# Redesigning a nanobody against CutA

The target was the divalent-cation tolerance protein CutA from Pirellulaceae: MDDRPQLVVCLTTVSDQQQAETLAQSLIDQHLAACVQIDAPIKSYYRWDGKICVDPEVRLVIKTAADQSDALMRGLQKLHPYTQPQIVMLPCSDADPGYVDWVRRSINGETRQ

Starting nanobody, numbered sequentially along the chain: QVQLVESGGGLVQAGDSLRLSCAASGRTEDIKAVAWFRQAPGKEREFVAAIQLGLGVTYYADSVRGRFTISKDNAKNTVNLRMNSLKSEDTAIYYCAAIPSLRGQQIKRAEDYDYWGQGTQVTVSS

Backbone model:
């Protein structure tokens, strides 16, 4: 059985909607992602300098092909507004073959839907 | 350590234009956002405009929208505030501020800025 993942979902956060929209547009424009979904605002709890911090953030859910994941990582590191951003790749255990095909065409600059 | 120096303030007439500059020195490669705040006598310090340097996202207070433009001058390593159609209500001390490490700070909130300049006076006469 070939169980290689074909898609990845990448999670990252920024501090507001304007940053999220700008980042999402850049990822699509550079063909690093096929789809970028922007969630409703969230609260992030984390420890910093010995204290619990709570910040409002906006999460991006990024879809791309597994073999594009290294390019996406490098692109996010360059584009991301944070000094030390959360960038987490989640391999998909399965995906609809038609969706996978659409994703691969989208990141190759082909947009026939 | 980052030091910020504002310049370009002065006395102008209502309707005039003025350009403020914020020059940064020290470890400037760490700066992720720069903002302008202002404070009129007897009032609280208020947000004016900001730029997030990585993505180039700009932010404006409602009171200055369409009249003020914030931009980065890479050649001079300054952040500039072009102020058009000035009103007497714009009279204030204008402060440049910077965030050196961005992680979740709110760009419009003064308390989230670590470095501050000494300010430059802008006076708009009628």
């Amino acid at each position: 059985m070939d169980d290689r993942p074909q898609l990845v979902v990448c999670l990252t956060t920024v501090s507001d909607q304007q940053q999220a929209e700008t980042l999402a547009q850049s990822l699509i424009d550079q063909h690093l992602a096929a789809c970028v979904q922007i969630d409703a605002p969230i609260k992030s709890y984390y420890r910093w300098d010995g204290k619990i911090c709570v910040d409002p953030e906006v999460r991006l859910v990024i879809k791309t092909a597994a073999d594009q994941s290294d390019a996406l990582m490098r692109g996010l590191q360059k584009l991301h507004p944070y000094t030390q951003p959360q960038i987490v790749m989640l391999p998909c255990s399965d995906a609809d073959p038609g969706y996978v095909d659409w994703v691969r065409r989208s990141i190759n600059g082909e947009t026939r839907q | 350590q980052v030091q910020l120096v504002e310049s370009g303030g002065g006395l102008v007439q209502a309707g005039d234009s003025l350009r403020l500059s914020c020059a940064a020195s020290g470890r400037t490669e760490d700066i992720k956002a720069v903002a302008w705040f202002r404070q009129a006598p007897g009032k609280e310090r208020e947000f004016v405009a900001a730029i997030q340097l990585g993505l180039g996202v700009t932010y404006y207070a409602d009171s200055v929208r369409g009249r003020f433009t914030i931009s980065k001058d890479n050649a001079k390593n300054t952040v500039n505030l072009r102020m058009n159609s000035l009103k007497s209500e714009d009279t204030a001390i204008y402060y440049c501020a910077a965030i050196p490490s961005l992680r979740g700070q709110q760009i419009k909130r003064a308390e989230d800025y670590d470095y501050w300049g000494q300010g430059t006076q802008v006076t708009v006469s009628s």

All structures and binding outcomes described here were computed, not measured.

## L102V/G104S/I107T

In the binder's CDR3, L102 lay against target P81 and Y82 and hydrogen-bonded to T83 through its backbone. G104 grazed target S15, D55 and Y82, and I107 grazed target Q19. Predicted affinity was essentially unchanged, so the starting sequence remained the working design.

S104 formed a hydrogen bond to target D55, while the shorter V102 kept a backbone bond to target T83 but lost the packing. The new polar contact may have offset the lost nonpolar ones.

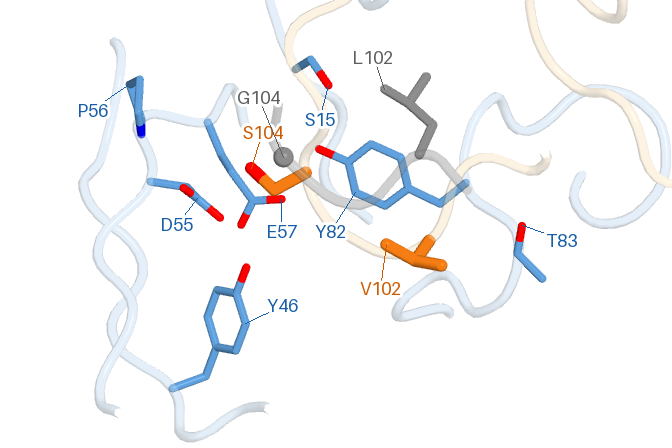
L102V/G104S near target D55, Y82 and T83, with old side chains gray, new ones orange and target residues blue. The close-ups each come from a single predicted structure, whose polar contacts are dashed; the text counts only contacts that most of the models share.

## L55F/S101R/G104P

L55 in CDR2 nestled among target Q19, T22, L23, L79 and P81, whereas S101 and G104 only brushed CutA. The variant ranked far worse and could not be placed reliably on the target. A rigid aromatic ring may have fitted the leucine's niche poorly, although proline could also have distorted CDR3.

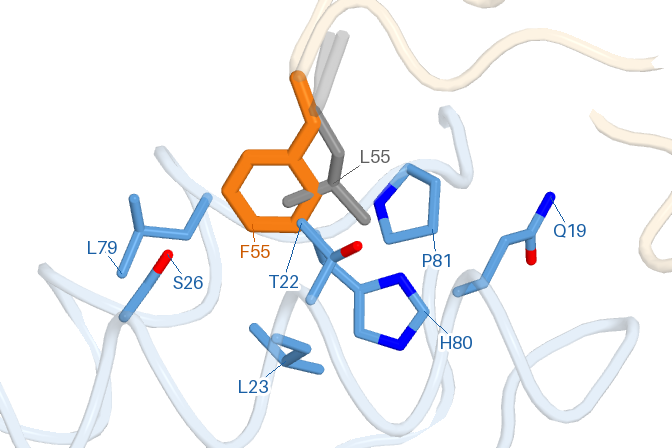
L55F among target Q19, T22, L23, L79 and P81.

## V57K/S101E

V57 in CDR2 rested on target Q18, Q19 and T22, and S101 lightly touched target T83. Introducing charges at both positions brought a large predicted loss, with no trustworthy binding geometry. Long, charged lysine was plausibly a poor substitute for compact valine, since burying a charge means stripping away its water.

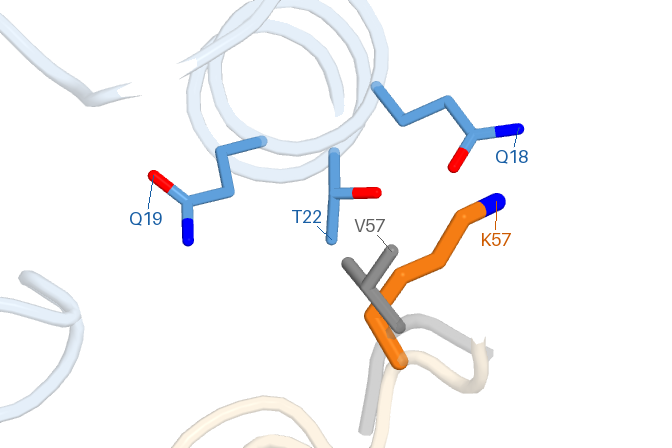
V57K beside target Q18, Q19 and T22.

## Y59M/S101R/I107D

Y59, in CDR2, hydrogen-bonded to target D16 and Q19 and leaned on D16 and Q18. Binder S101 and I107 made only glancing contacts. Predicted affinity fell, and the arrangement of the complex became uncertain. Methionine has neither tyrosine's ring nor its hydroxyl, which may have mattered on this polar patch.

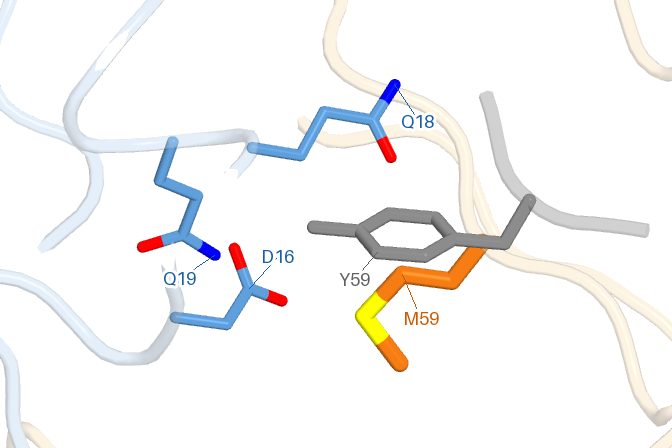
Y59M beside target D16, Q18 and Q19.

## Y59R/G104F/I107L

Arginine replaced the tyrosine bonded to target D16 and Q19, alongside replacements at the binder's peripheral G104 and I107. The combination was predicted to be severely damaging, and no convincing complex emerged. Arginine could in principle pair with target D16, but opposite charges do not guarantee suitable geometry, and F104 may have crowded CDR3.

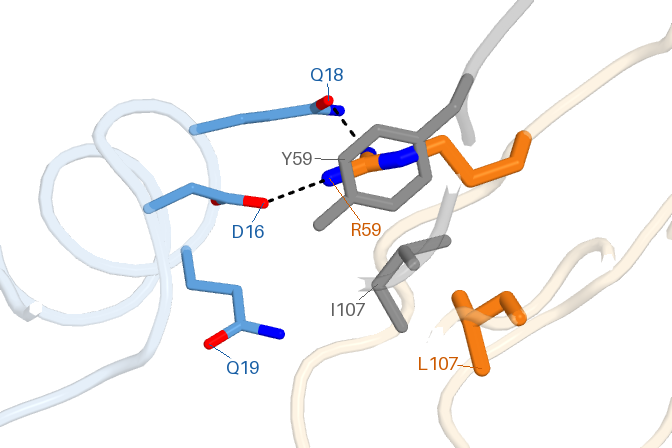
Y59R/I107L near target D16, Q18 and Q19.

## T58H/Y59H/P100S

T58 used its backbone to bond with target Q18, next to Y59's contacts, while P100 skimmed target T83. This variant ranked much worse, leaving no dependable contacts to inspect. Histidine is aromatic and polar but shorter than tyrosine, so it perhaps could not reach the same partners. Removing proline may also have loosened CDR3.

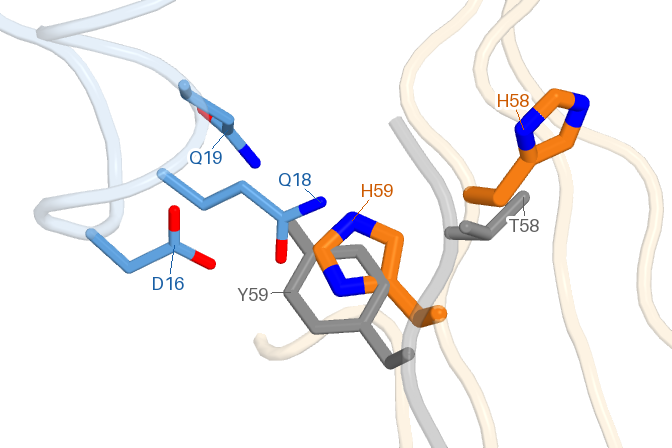
T58H/Y59H beside target D16, Q18 and Q19.

## Y59W/G104S/Q106F

A larger ring replaced Y59 against target D16, Q18 and Q19. G104 also changed, as did Q106, which had grazed target S15 and P56. Predicted affinity dropped sharply, and the binder's placement was unresolved. Because G104S had appeared in a tolerated variant, suspicion fell more on the bulky tryptophan or on F106.

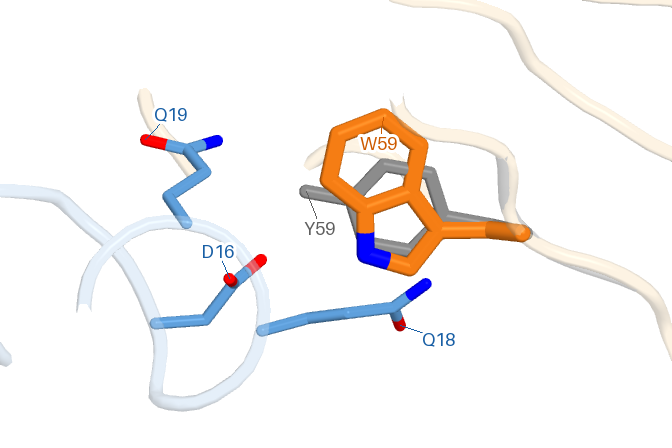
Y59W overlaid on the working design's pose, near target D16, Q18 and Q19.

## Q52L/G54A/Q105S

In CDR2, Q52 lay against target P81 and G54 had no lasting contact. In CDR3, Q105 brushed target S15. The result was a predicted gain, and this variant became the working design.

L52 now rested on target Q19 and A54 on target L79, while S105 remained marginal. Binder P100 gained a backbone bond to target T83 and R103 met target Y82, although binder K32, Y59 and L102 each lost some packing. Alanine's methyl group against a leucine offered a plausible hydrophobic benefit, but its share could not be separated from the others.

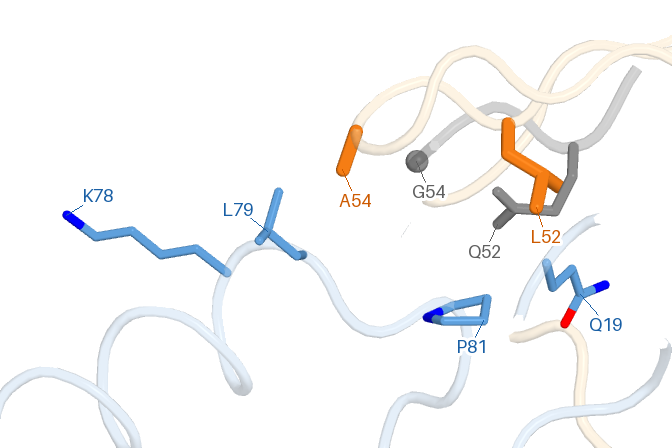
Q52L/G54A near target Q19, K78, L79 and P81.

## L52T/Y59F/S101L

In the new working design, L52 touched target Q19, Y59 bonded to target D16 and Q19, and S101 bonded to target T83. Replacing all three produced a steep predicted loss and no credible pose. Phenylalanine and leucine lack the hydroxyls of the residues they replaced, so lost hydrogen bonds were a likely contributor, perhaps with poorer packing by T52.

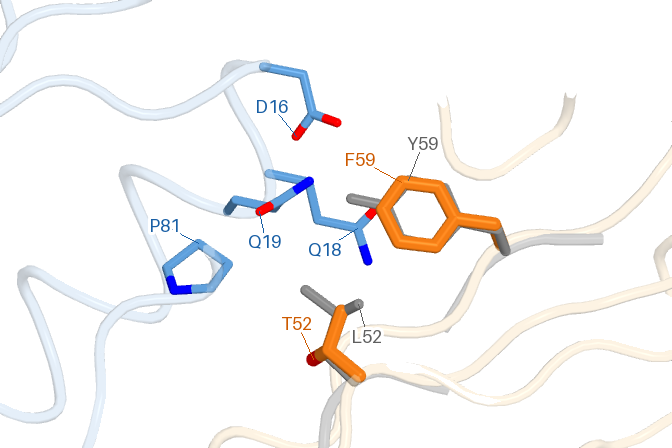
L52T/Y59F near target D16, Q18, Q19 and P81.

## K32L/V57R/S101N

K32 in CDR1 skirted the target loop from H80 to T83, V57 sat against target Q18 and T22, and S101 bonded to target T83. The variant ranked far worse, with no well-defined complex. As with V57K, a long cationic side chain may not have suited position 57, though both variants also altered position 101.

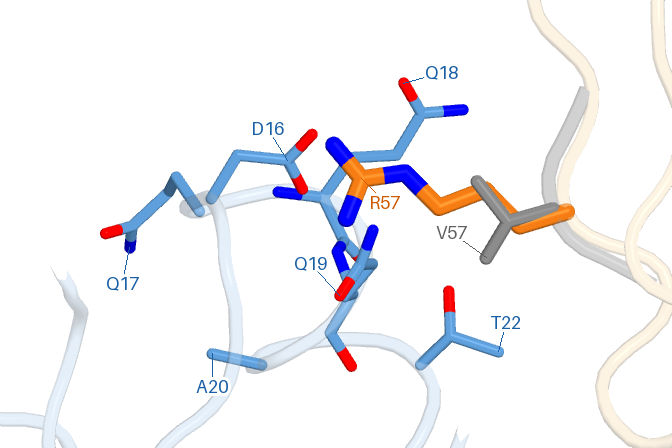
V57R overlaid on the working design's pose, near target Q18, Q19 and T22.

## L52G/V57G

These replacements removed the side chains of L52, which contacted target Q19, and V57, which contacted target Q18 and T22. Predicted affinity fell a long way, and no reliable pose remained. The pair probably supplied important packing against this target helix, and two added glycines could also have made CDR2 too flexible.

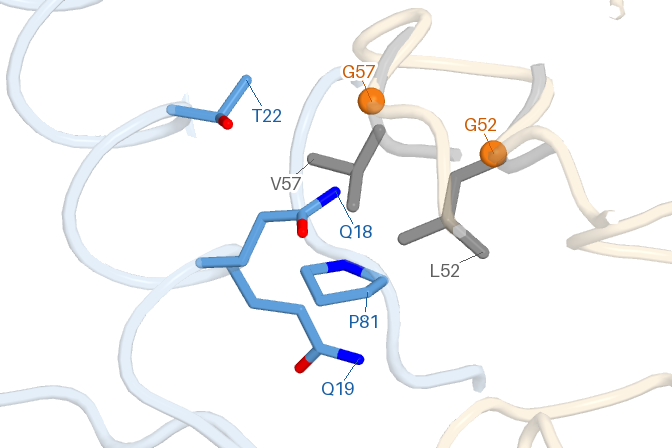
L52G/V57G near target Q18, Q19, T22 and P81.

## I31L/S101D

I31 in CDR1 had no persistent target contact, while S101 hydrogen-bonded to target T83. The pair was predicted to be advantageous and entered the working design.

D101 pressed against target T83 and bonded to its backbone, while L31 stayed out of contact. K32 gained packing with target P81, and L102 regained it with target Y82. Aspartate's short carboxylate side chain readily accepts hydrogen bonds from backbone amides and may have settled CDR3 against this loop, although an indirect effect of L31 remained possible.

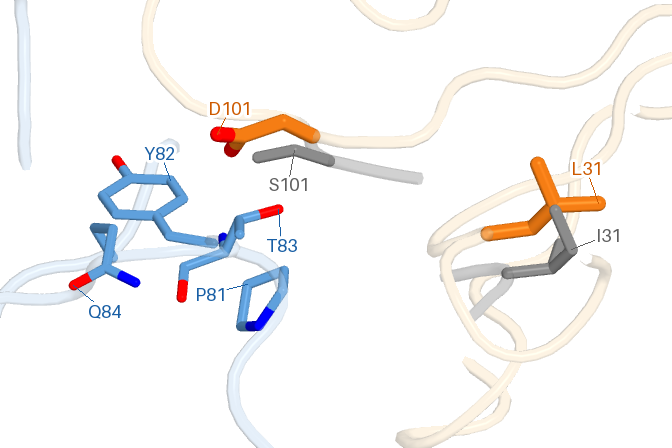
I31L/S101D with target P81, Y82, T83 and Q84.

## T58R/D101L/L102Q

T58 made a backbone bond to target Q18, and D101 engaged target T83. L102 covered target P81 and Y82, with a backbone bond to P81. The replacements were predicted to be tolerated, without improvement, and were not kept.

L101 took up packing on target P81 and backbone bonding to T83, while Q102 met target W48 and R103 reached target E57. R58 only grazed target Q18, and K32 lost its bond to target H80. CDR3 appeared to compensate by shifting, with one leucine inheriting much of the other's role.

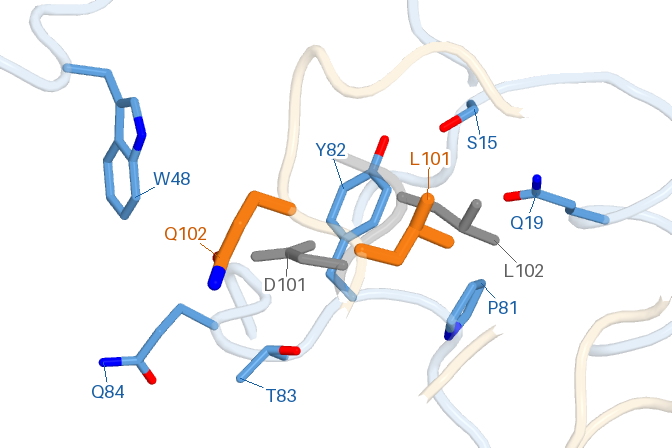
D101L/L102Q near target W48, P81, Y82 and T83.

## Y59F/P100V/L102R

Y59 bonded to target D16 and Q19, P100's backbone bonded to target T83, and L102 lay over target P81 and Y82. A large predicted loss followed, without an interpretable interface. Y59F had now featured in two such losses, suggesting that the hydroxyl mattered, but the CDR3 replacements could also have been responsible here.

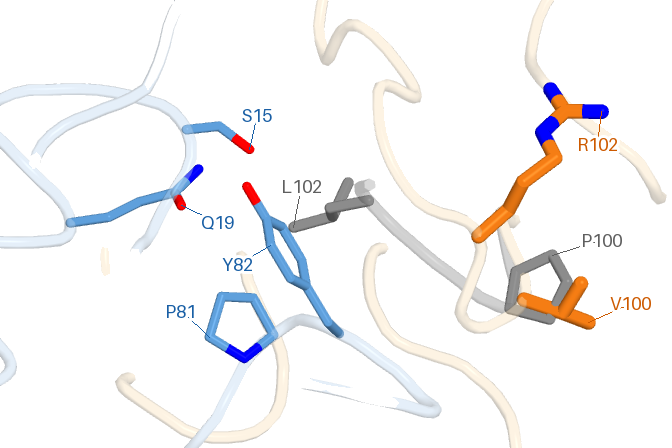
P100V/L102R overlaid on the working design's pose, near target P81 and Y82.

## L52I/L55A/G104I

L52 contacted target Q19, L55 fitted against target T22, L23 and L79, and G104 skimmed target Y46 and D55. The variant ranked much worse and had no dependable docking position. Alanine probably left the leucine's largely nonpolar niche underfilled, while branched isoleucines may have strained either loop.

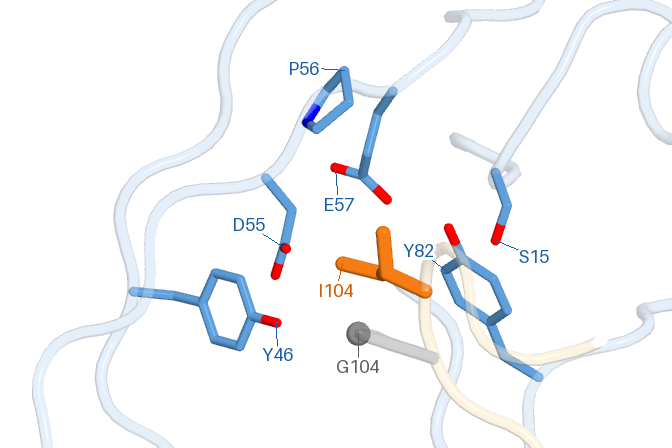
G104I near target S15, Y46, D55 and Y82.

## K32M/A54L/D101Y

K32 bonded to the backbone of target H80 and touched P81, A54 met target L79, and D101 engaged target T83. Predicted affinity held roughly level, so the working design stood.

M32 spread across target P81, Y82 and T83, and L54 reached target K78 as well as L79. Y101 lay on target P81 and Y82 and bonded to S15, Q19 and T83. Binder R103 gained contacts, but L102 lost its hold on target P81 and Y82. The larger side chains apparently traded one set of interactions for another.

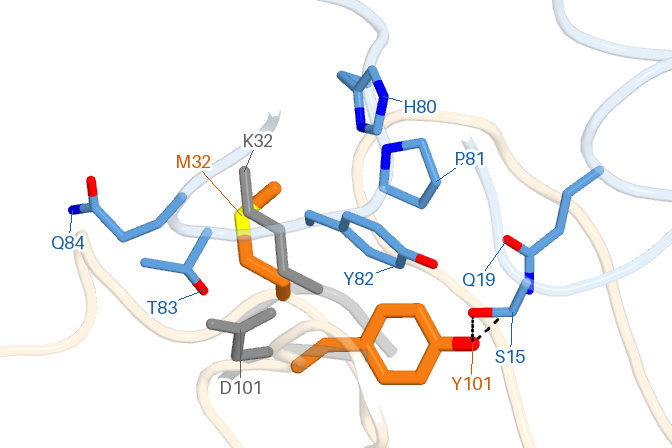
K32M/D101Y near target S15, Q19, P81, Y82 and T83.

## D30S/A54G/D101S

D30 in CDR1 had no stable target contact. A54, against target L79, and D101, against target T83, reverted to their starting identities. Together these replacements were predicted to be strongly damaging.

S30 remained out of contact, and G54 only brushed target K78 and L79. S101 still hydrogen-bonded to target T83 but no longer packed against it, and L102 lost target Y82. The reduced packing suggested that the reversions caused the loss, without showing which mattered more.

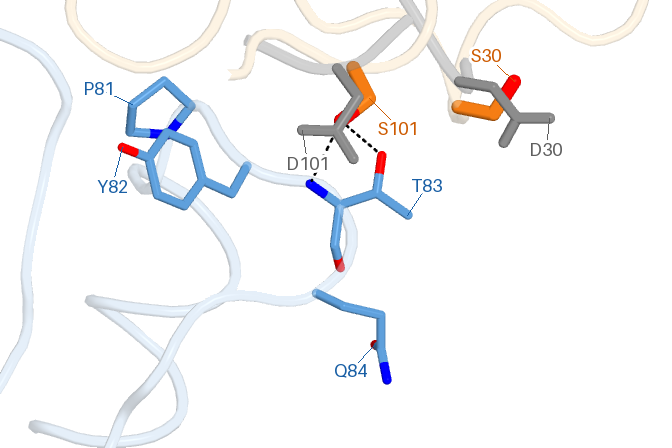
D30S/D101S with target P81, Y82, T83 and Q84.

## D30S/A33G/Q106N

D30 and A33 in CDR1 and Q106 in CDR3 all lacked sustained contact with CutA. Predicted affinity rose, and the replacements were carried forward. None of the new residues engaged the target either, so contacts did not explain the gain. The presence of D30S here did make it a less likely cause of the preceding loss.

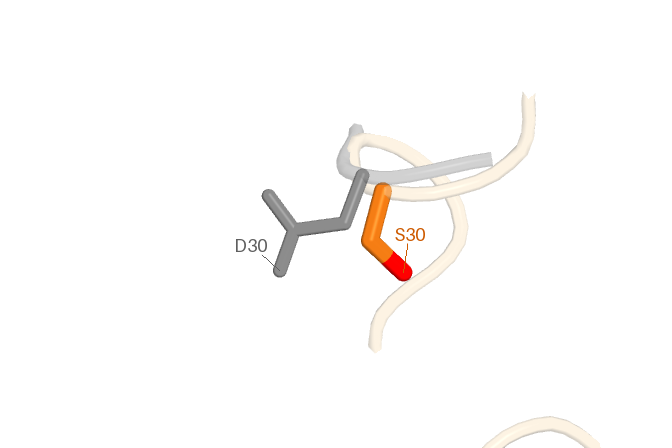
D30S, with no target residue close enough to be drawn.

## The design carrying D30S/I31L/A33G/Q52L/G54A/S101D/Q105S/Q106N

This last working design was the best overall. It ranked far better than the starting nanobody and had a confidently predicted interface.

Final sequence: QVQLVESGGGLVQAGDSLRLSCAASGRTESLKGVAWFRQAPGKEREFVAAILLALGVTYYADSVRGRFTISKDNAKNTVNLRMNSLKSEDTAIYYCAAIPDLRGSNIKRAEDYDYWGQGTQVTVSS

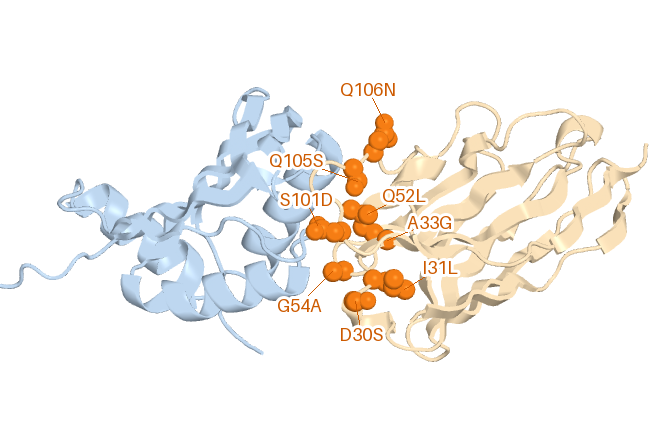
The whole final complex, with CutA pale blue, the binder pale orange and side chains that differ from the start as orange spheres.

## What the predictions favored against CutA

Against the target's helices, the predictions favored aliphatic CDR2 side chains: L52 on target Q19, A54 on target L79, V57 on target Q18 and T22, and L55 in the niche around target L23 and L79. Beside them, T58's backbone bonded to target Q18, and Y59 supplied a ring and hydrogen bonds at target D16 and Q19.

At the target's H80–Q84 loop, they favored backbone hydrogen bonds supported by packing, from binder K32, P100, a short acceptor at D101, nonpolar L102 and long R103. This side appeared more adaptable, since leucine or tyrosine at 101 could take over contacts from 102, though without a net predicted gain.

They disfavored variants that replaced Y59, put phenylalanine or alanine at 55, placed a long positive side chain at 57, or stripped CDR2 packing residues to glycine. Every variant combined several replacements, so these preferences remained inferences about individual positions.